Biochemist: The starting design is a 72-residue minibinder against a bacterial DksA/TraR C4-type zinc finger domain protein.

Target: MNTDIYKTKLEEEKKLLEEELKTMGKVDKTGDWEATPESEIKAQDVEDEGDMADRAEDYEERSSTLSVLESRLGDVNRALSLIENGQYGICEICKNKIEEVRLEVNPSARTCETCMKKVI

Starting binder: PPRYRKVSKRIAMIFYKEIVYEGVEDFIEFVKEIVNYSDEEAERRSEEFVEKHGYHKFYIRVFFALHEIFRQ

The two are predicted to dock like this:
Amino acid sequence: MNTDIYKTKLEEEKKLLEEELKTMGKVDKTGDWEATPESEIKAQDVEDEGDMADRAEDYEERSSTLSVLESRLGDVNRALSLIENGQYGICEICKNKIEEVRLEVNPSARTCETCMKKVI
Amino acid sequence: PPRYRKVSKRIAMIFYKEIVYEGVEDFIEFVKEIVNYSDEEAERRSEEFVEKHGYHKFYIRVFFALHEIFRQ
Repeated sequence: MNTDIYKTKLEEEKKLLEEELKTMGKVDKTGDWEATPESEIKAQDVEDEGDMADRAEDYEERSSTLSVLESRLGDVNRALSLIENGQYGICEICKNKIEEVRLEVNPSARTCETCMKKVI
Repeated sequence: PPRYRKVSKRIAMIFYKEIVYEGVEDFIEFVKEIVNYSDEEAERRSEEFVEKHGYHKFYIRVFFALHEIFRQ
């Protein structure tokens, strides 16, 4: 399998994901991403309990989104490593080849279409 | 000011293309509806859709980006 086109797509996706993560959070000293706290929002905007509840929900939403993007970035990095090792495009569950059409849509796919549909 | 930052258009398209490939019909139909909404309605309707159908709240940000993409 020629993986050059998938590697190029994965490297581009990696850059996009890293840029997006930087807008939602910061890397702490341990290398973990954490959502930007609401304390960066102007204090005068919090005048009653309703405003405070809205801000808490906004922070939770950003933190939850950050975890989705981190998970996707992990899949991208794993796919790049598999390309480097010559093991790219193999379903992790059944060990069959992943369909090229699926890899064209999602080059970080870890499972073939059949096994993907068995996920609850 | 909106409560949710939209994701970049390129990130939104990455996730959307995967969902279209998977044939997730309720998601696809909602995207068709959202192009007709104002920014405020798109936000409120996206929150309702995600809660009703059990999608991750991340997709609210995706819907905002898709709203801009397809409205144009």

How does the binder sit?

Structural biologist: The complexes are computed models, so every structure and binding outcome is a prediction, not a measurement. On binder helix 1, Ile11 rests against target Leu16 and Leu17, Phe15 against target Val68, Leu69 and Arg72, and Tyr21 against target Val101, Arg102, Val105 and Glu113. Binder His56, Phe58 and Arg61, in and just before helix 4, meet the target around Ser64 and Thr65. This design is our first reference, and any trial that improves on the reference replaces it.

Biochemist: True or false: with the binder swap Phe70Leu, predicted binding falls below the reference.

Structural biologist: False; it is about the same. Neither side chain at this helix 4 position keeps a steady contact with the target, which probably explains the indifference. Phe70 stays.

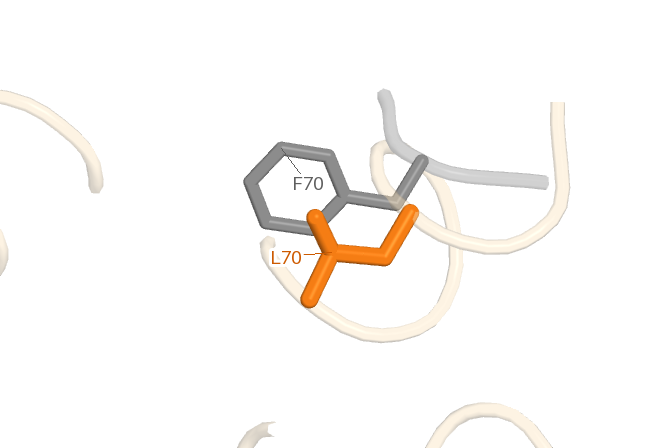
Phe70Leu, with the old side chain gray and the new orange; target residues, blue in other close-ups, are too distant to be drawn. Only one of the repeated predictions is pictured each time, with dashes for its possible hydrogen bonds; only those that persist from model to model count as bonds in the text.

Biochemist: What is the expected affinity change for Arg61Asp?

Structural biologist: None to speak of. On helix 4, binder Arg61 touches target Met24 and Thr65, hydrogen-bonds to the latter and forms a salt bridge with target Glu61. Aspartate keeps only a hydrogen bond to Thr65, so the bridge seems dispensable. The reference is unchanged.

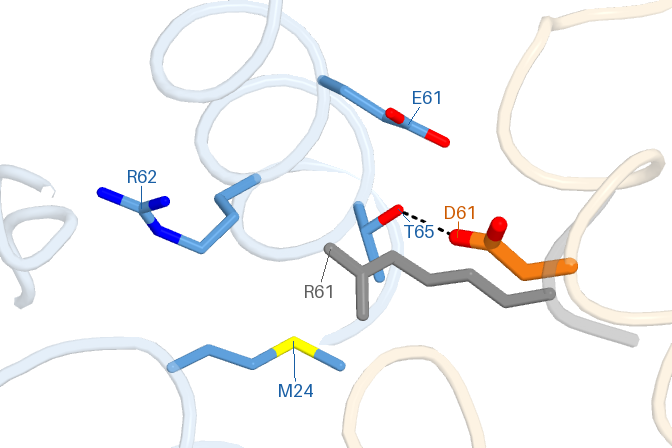
Arg61Asp beside target Met24, Glu61, Arg62 and Thr65.

Biochemist: What happens to binding if we go with Lys17Arg/Glu22Leu?

Structural biologist: It is predicted to improve, and both helix 1 swaps carry forward. Binder residue 17 only grazes target Val105 either way, while leucine replaces glutamate against target Met116, plausibly a better hydrophobic match. Binder Glu18 gains a salt bridge to target Arg102 and a hydrogen bond to target Asn106, and binder Ile11 reaches target Glu20. This trial alone cannot divide the credit.

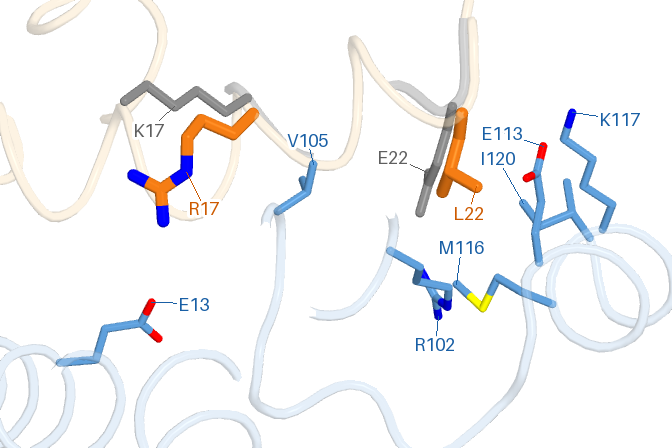
Lys17Arg/Glu22Leu with target residues including Val105, Met116, Lys117 and Ile120.

Biochemist: Tighter or looser binding after Glu18Trp?

Structural biologist: Much looser, by prediction, so Glu18 stays. The glutamate links helix 1 to target Arg102 and Asn106, whereas the variant cannot be placed reliably. A bulky, uncharged ring probably suits that polar site poorly.

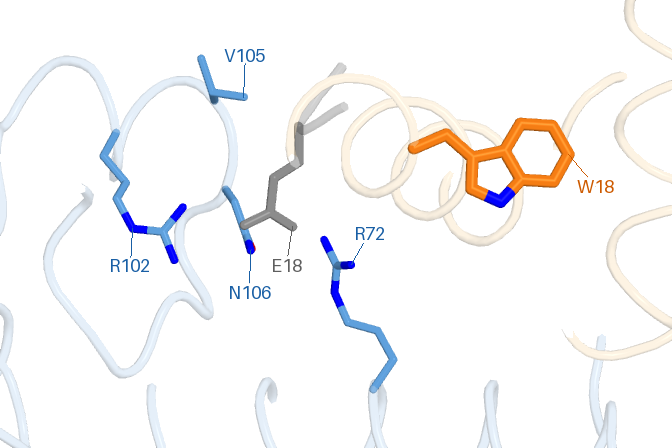
Glu18Trp laid onto the earlier pose, near target Arg72, Arg102, Val105 and Asn106.

Biochemist: True or false: Ile11Arg binds less well than the reference.

Structural biologist: True, and the predicted loss is large. Binder Ile11, on helix 1, nestles against target Leu16, Leu17 and Glu20. The arginine variant has no trustworthy binding mode, but pressing a charge against leucines is likely costly. We keep isoleucine.

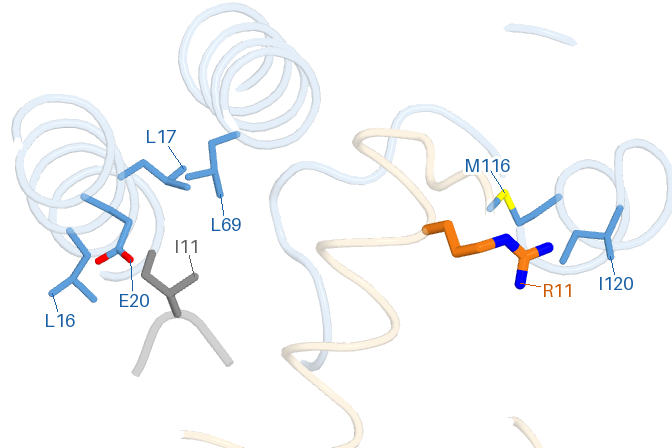
Ile11Arg overlaid on the earlier pose, with target residues including Leu16, Leu17 and Glu20.

Biochemist: What affinity change is expected for Phe58Thr?

Structural biologist: A large decrease. From helix 4, binder Phe58 covers target Thr65, Val68 and Leu69. Small, polar threonine presumably cannot cover that mostly hydrophobic patch, though the variant's placement is too uncertain to read contacts from. Phe58 remains.

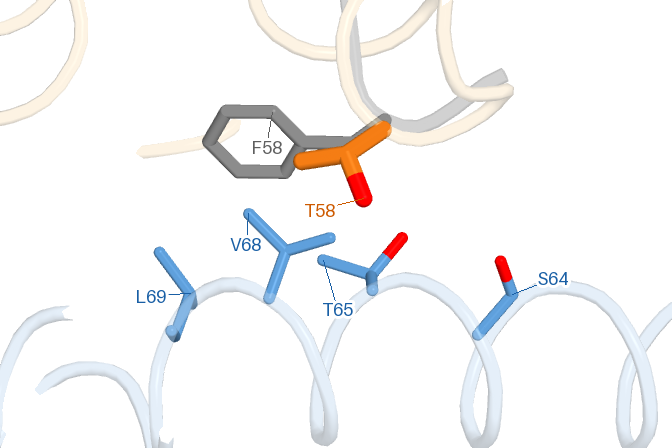
Phe58Thr with target Ser64, Thr65, Val68 and Leu69.

Biochemist: What happens to binding with Val7Trp?

Structural biologist: Nothing really; the prediction is roughly unchanged. Binder Val7, in a loop, leans on target Glu20, and tryptophan also reaches target Leu69. However, binder Ser8 loses its backbone hydrogen bond to target Glu20, binder Arg3 its bridge to target Asp58, and binder Ile11 its contact with target Leu17. Gains and losses may cancel, and Val7 stays.

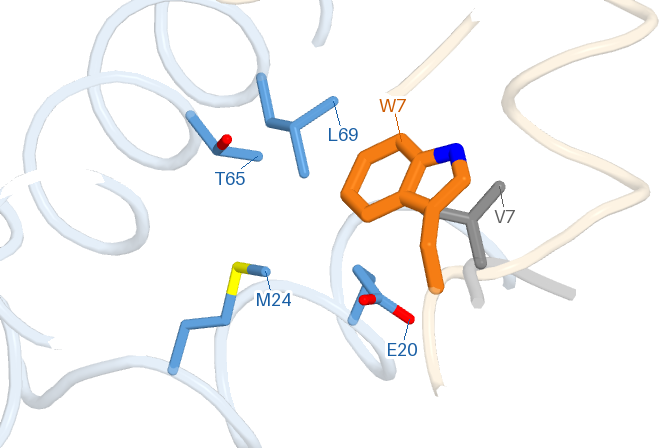
Val7Trp near target Glu20, Met24, Thr65 and Leu69.

Biochemist: Tighter or looser after His56Val?

Structural biologist: Far looser in the model. Binder His56, in the loop before helix 4, hydrogen-bonds to target Ser64 and lies against it and target Val68. Valine makes no lasting contact, and binder Arg3, Tyr4 and Val7 lose contacts too, suggesting a wider shift in the fit. The reference holds.

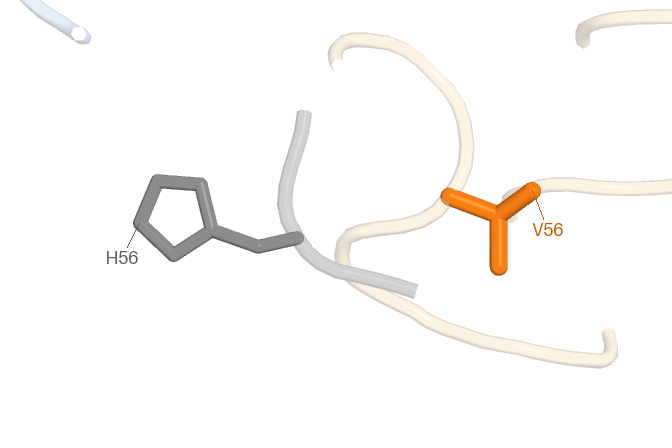
His56Val with the old binder laid onto the new pose and no target residue near enough to draw.

Biochemist: True or false: Arg61Lys weakens binding.

Structural biologist: False; it is predicted to bind better and becomes the reference. Lysine keeps the salt bridge with target Glu61 and the contact with target Thr65, and now also rests against that glutamate. That may help, but binder Arg3 loses its bridge to target Asp58 and binder Val7 eases off target Glu20, so the contacts don't clearly explain the gain.

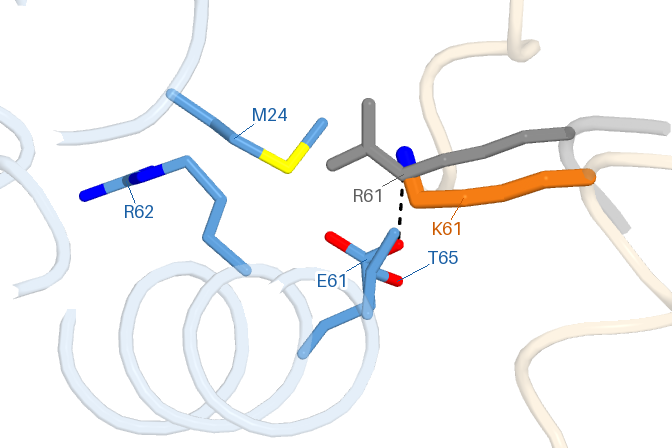
Arg61Lys beside target Met24, Glu61, Arg62 and Thr65.

Biochemist: What is the expected affinity change for Val7Tyr/Phe58Met?

Structural biologist: A steep decrease, and neither swap is kept. Binder Val7 only brushes target Glu20 and Thr65, while binder Phe58 sits on target Thr65, Val68 and Leu69. The variant has no dependable pose. Losing the ring at 58 is my suspicion, but the two effects aren't separated.

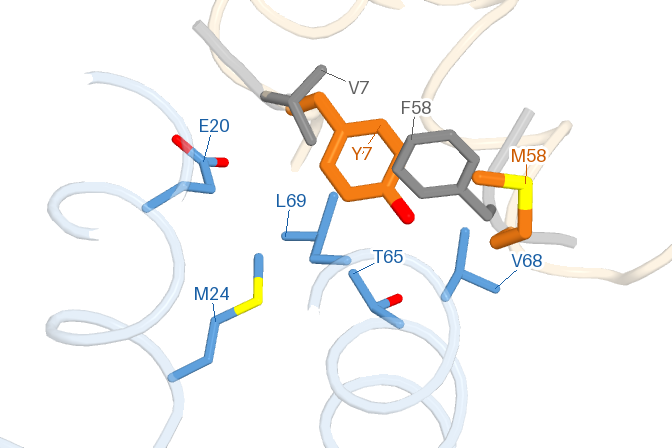
Val7Tyr/Phe58Met with target Glu20, Met24, Thr65, Val68 and Leu69.

Biochemist: What happens if we go with Leu22Glu?

Structural biologist: Predicted binding gets weaker. Binder Leu22 contacts target Met116 and Lys117; glutamate keeps only Met116. Binder Glu18 also abandons its bonds to target Arg102 and Asn106 for a bridge to target Arg72. Since binder Arg17 is still present, this reversal indicates that the leucine itself contributes, and it stays.

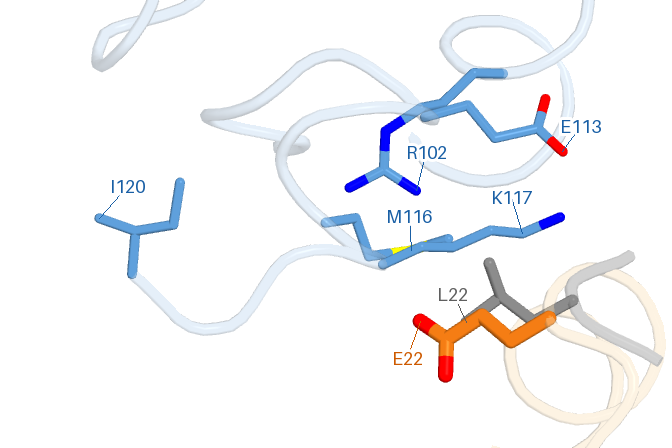
Leu22Glu among target Arg102, Glu113, Met116, Lys117 and Ile120.

Biochemist: Tighter or looser after Lys6Gln/Phe15Arg?

Structural biologist: Much looser is the prediction, so both are dropped. Binder Lys6, in a loop, hardly reaches target Glu20, but Phe15 on binder helix 1 lies across target Val68, Leu69 and Arg72. The variant cannot be positioned with confidence. Arginine would bring positive charge to hydrophobic residues and another arginine, a likely problem, though the pair doesn't isolate it.

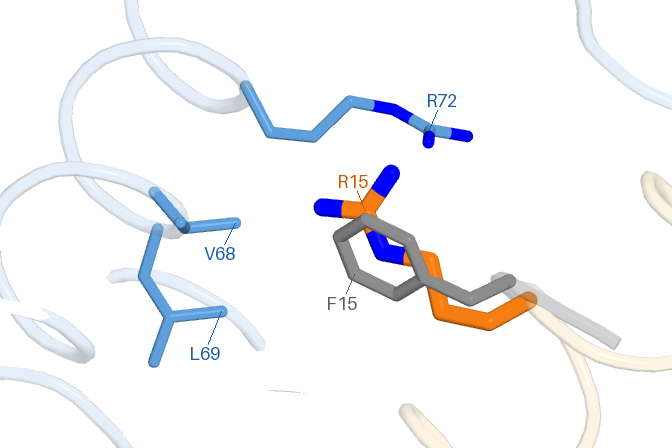
Phe15Arg laid onto the earlier pose, facing target Val68, Leu69 and Arg72.

Biochemist: True or false: with Glu18Asp, the binder no longer holds the target as well.

Structural biologist: False; modelled binding improves, making this the reference. Aspartate keeps the salt bridge to target Arg102 and the hydrogen bond to target Asn106, while binder Leu22 gains contacts with target Glu113 and Ile120. Being one methylene shorter, it may let this part of helix 1 settle closer.

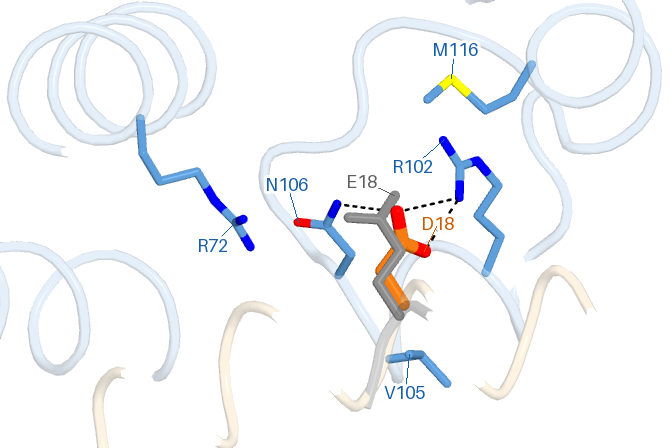
Glu18Asp with target Arg72, Arg102, Val105, Asn106 and Met116.

Biochemist: What change in affinity should we expect from His56Pro?

Structural biologist: A predicted increase, and proline carries forward. It keeps the contact with target Val68 but gives up target Ser64. Binder Lys57 and Phe58 now make backbone hydrogen bonds to that serine, and Lys57 forms a salt bridge with target Glu60. Binder Ser8 and Arg17 lose polar links to target Glu20 and Glu13, respectively. Proline restricts the backbone and may set up the start of helix 4 in a way valine cannot.

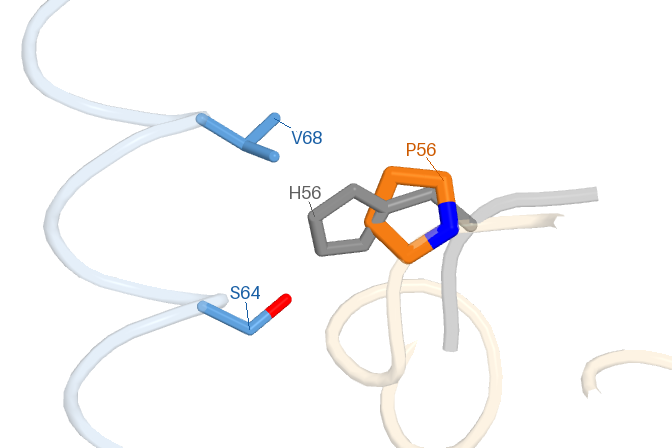
His56Pro next to target Ser64 and Val68.

Biochemist: What happens to binding with Lys61Arg?

Structural biologist: The prediction hardly moves, so lysine stays. Arginine retains the contacts with target Glu61 and Thr65, adding a hydrogen bond to the threonine and a contact with target Met24. Extra contacts need not mean a better design, and lysine's earlier advantage may depend on the surrounding sequence.

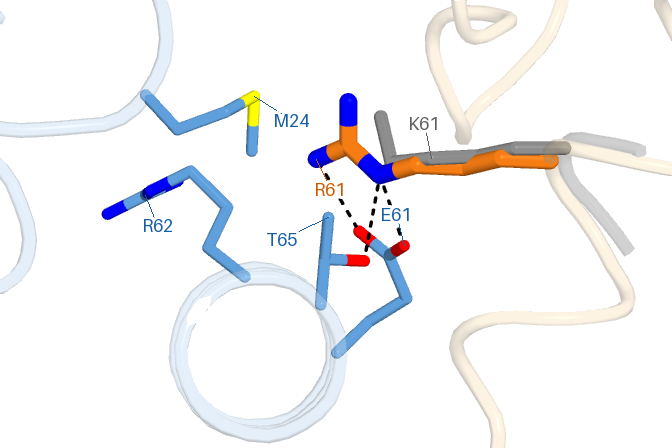
Lys61Arg beside target Met24, Glu61, Arg62 and Thr65.

Biochemist: Tighter or looser after Ile14Tyr?

Structural biologist: Looser, as computed. Binder Ile14, on helix 1, touches target Glu13, and tyrosine adds target Leu16. The contacts don't explain the decline; perhaps the larger ring fits awkwardly between the helices. Ile14 is retained.

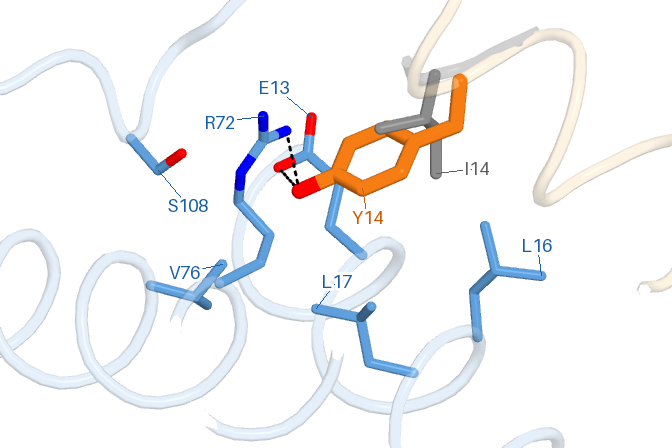
Ile14Tyr with target residues including Glu13, Leu16, Leu17 and Arg72.

Biochemist: True or false: Arg10Val/Asp18Ser binds less well than the reference.

Structural biologist: True, by a wide predicted margin. On helix 1, binder Arg10 lies against target Leu16, and binder Asp18 engages target Arg102 and Asn106. No convincing complex emerges for the variant. Serine cannot form the salt bridge, but either swap could contribute, and neither is kept.

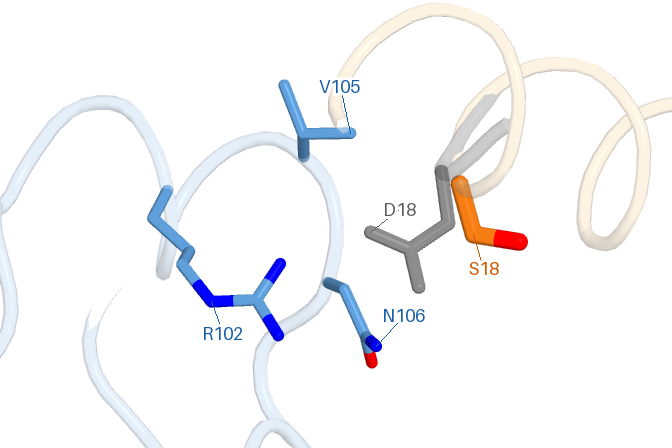
Asp18Ser overlaid on the earlier pose, near target Arg102, Val105 and Asn106.

Biochemist: What is the expected affinity change for Ile14His/Asp18Asn?

Structural biologist: A large decrease, leaving the reference in place. The variant's pose is uncertain, so I can only reason from the old contacts. Asparagine resembles aspartate but lacks the charge that pairs with target Arg102. Histidine also replaces the isoleucine against target Glu13, so the lost charge cannot take all the blame.

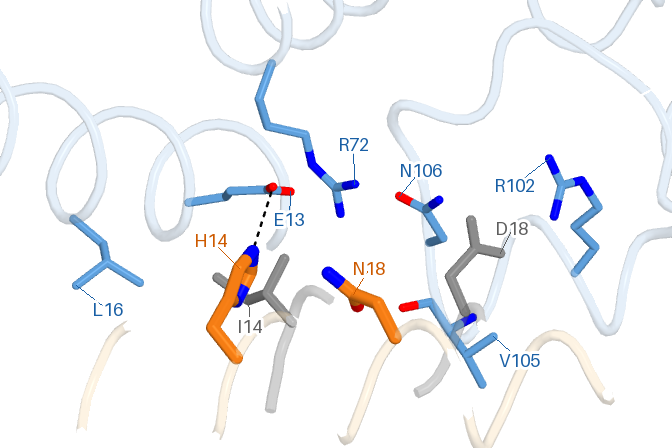
Ile14His/Asp18Asn with target residues including Glu13, Leu16, Arg102 and Asn106.

Biochemist: What happens if we go with Phe58Leu?

Structural biologist: Binding is predicted to get much weaker. Leucine still touches target Thr65, Val68 and Leu69, but the backbone hydrogen bonds from binder residues 57 and 58 to target Ser64 disappear, as does the bridge from binder Lys57 to target Glu60. The ring may hold this end of helix 4 in register, so hydrophobicity alone seems insufficient. Phe58 stays.

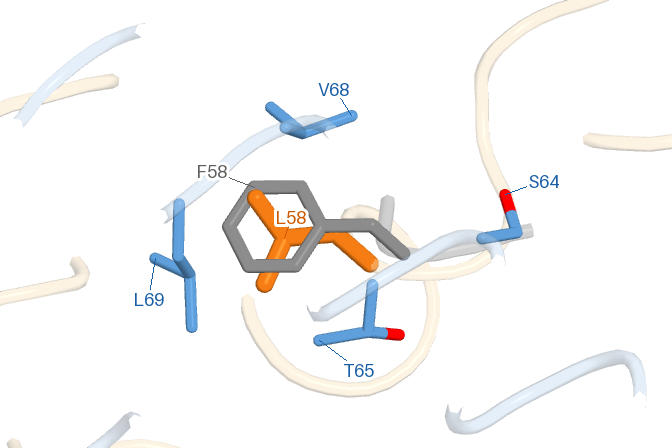
Phe58Leu against target Ser64, Thr65, Val68 and Leu69.

Biochemist: Which design is best overall?

Structural biologist: The one carrying Lys17Arg/Glu18Asp/Glu22Leu/His56Pro/Arg61Lys. It is predicted to bind far better than the start, with a confidently modelled interface.

Final binder: PPRYRKVSKRIAMIFYRDIVYLGVEDFIEFVKEIVNYSDEEAERRSEEFVEKHGYPKFYIKVFFALHEIFRQ

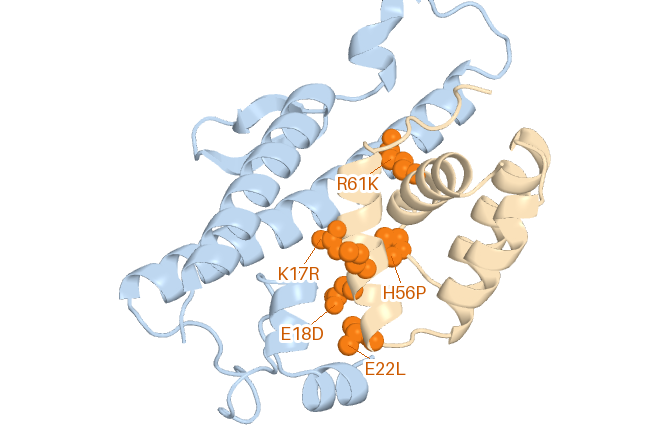
The whole final complex, with the target pale blue, the binder pale orange and side chains that differ from the start as orange spheres.

Biochemist: So what does this target want from a binder?

Structural biologist: The predictions favor hydrophobic side chains on its helical faces: binder Ile11 on target Leu16 and Leu17, Phe58 and probably Phe15 on target Val68 and Leu69, and Leu22 on target Met116 and Ile120. They favor an acid at binder position 18, preferably aspartate, facing target Arg102 and Asn106, and proline at binder position 56, with the following backbone bonded to target Ser64. Binder Tyr21 contacts the target around Val105 and Glu113, but no trial tests it.

Binder positions 7, 61 and 70 look more tolerant, although lysine at 61 helps in one setting. On the binder, the predictions argue against arginine at 11, tyrosine at 14, tryptophan at 18, glutamate at 22, valine at 56 and giving up the aromatic ring at 58.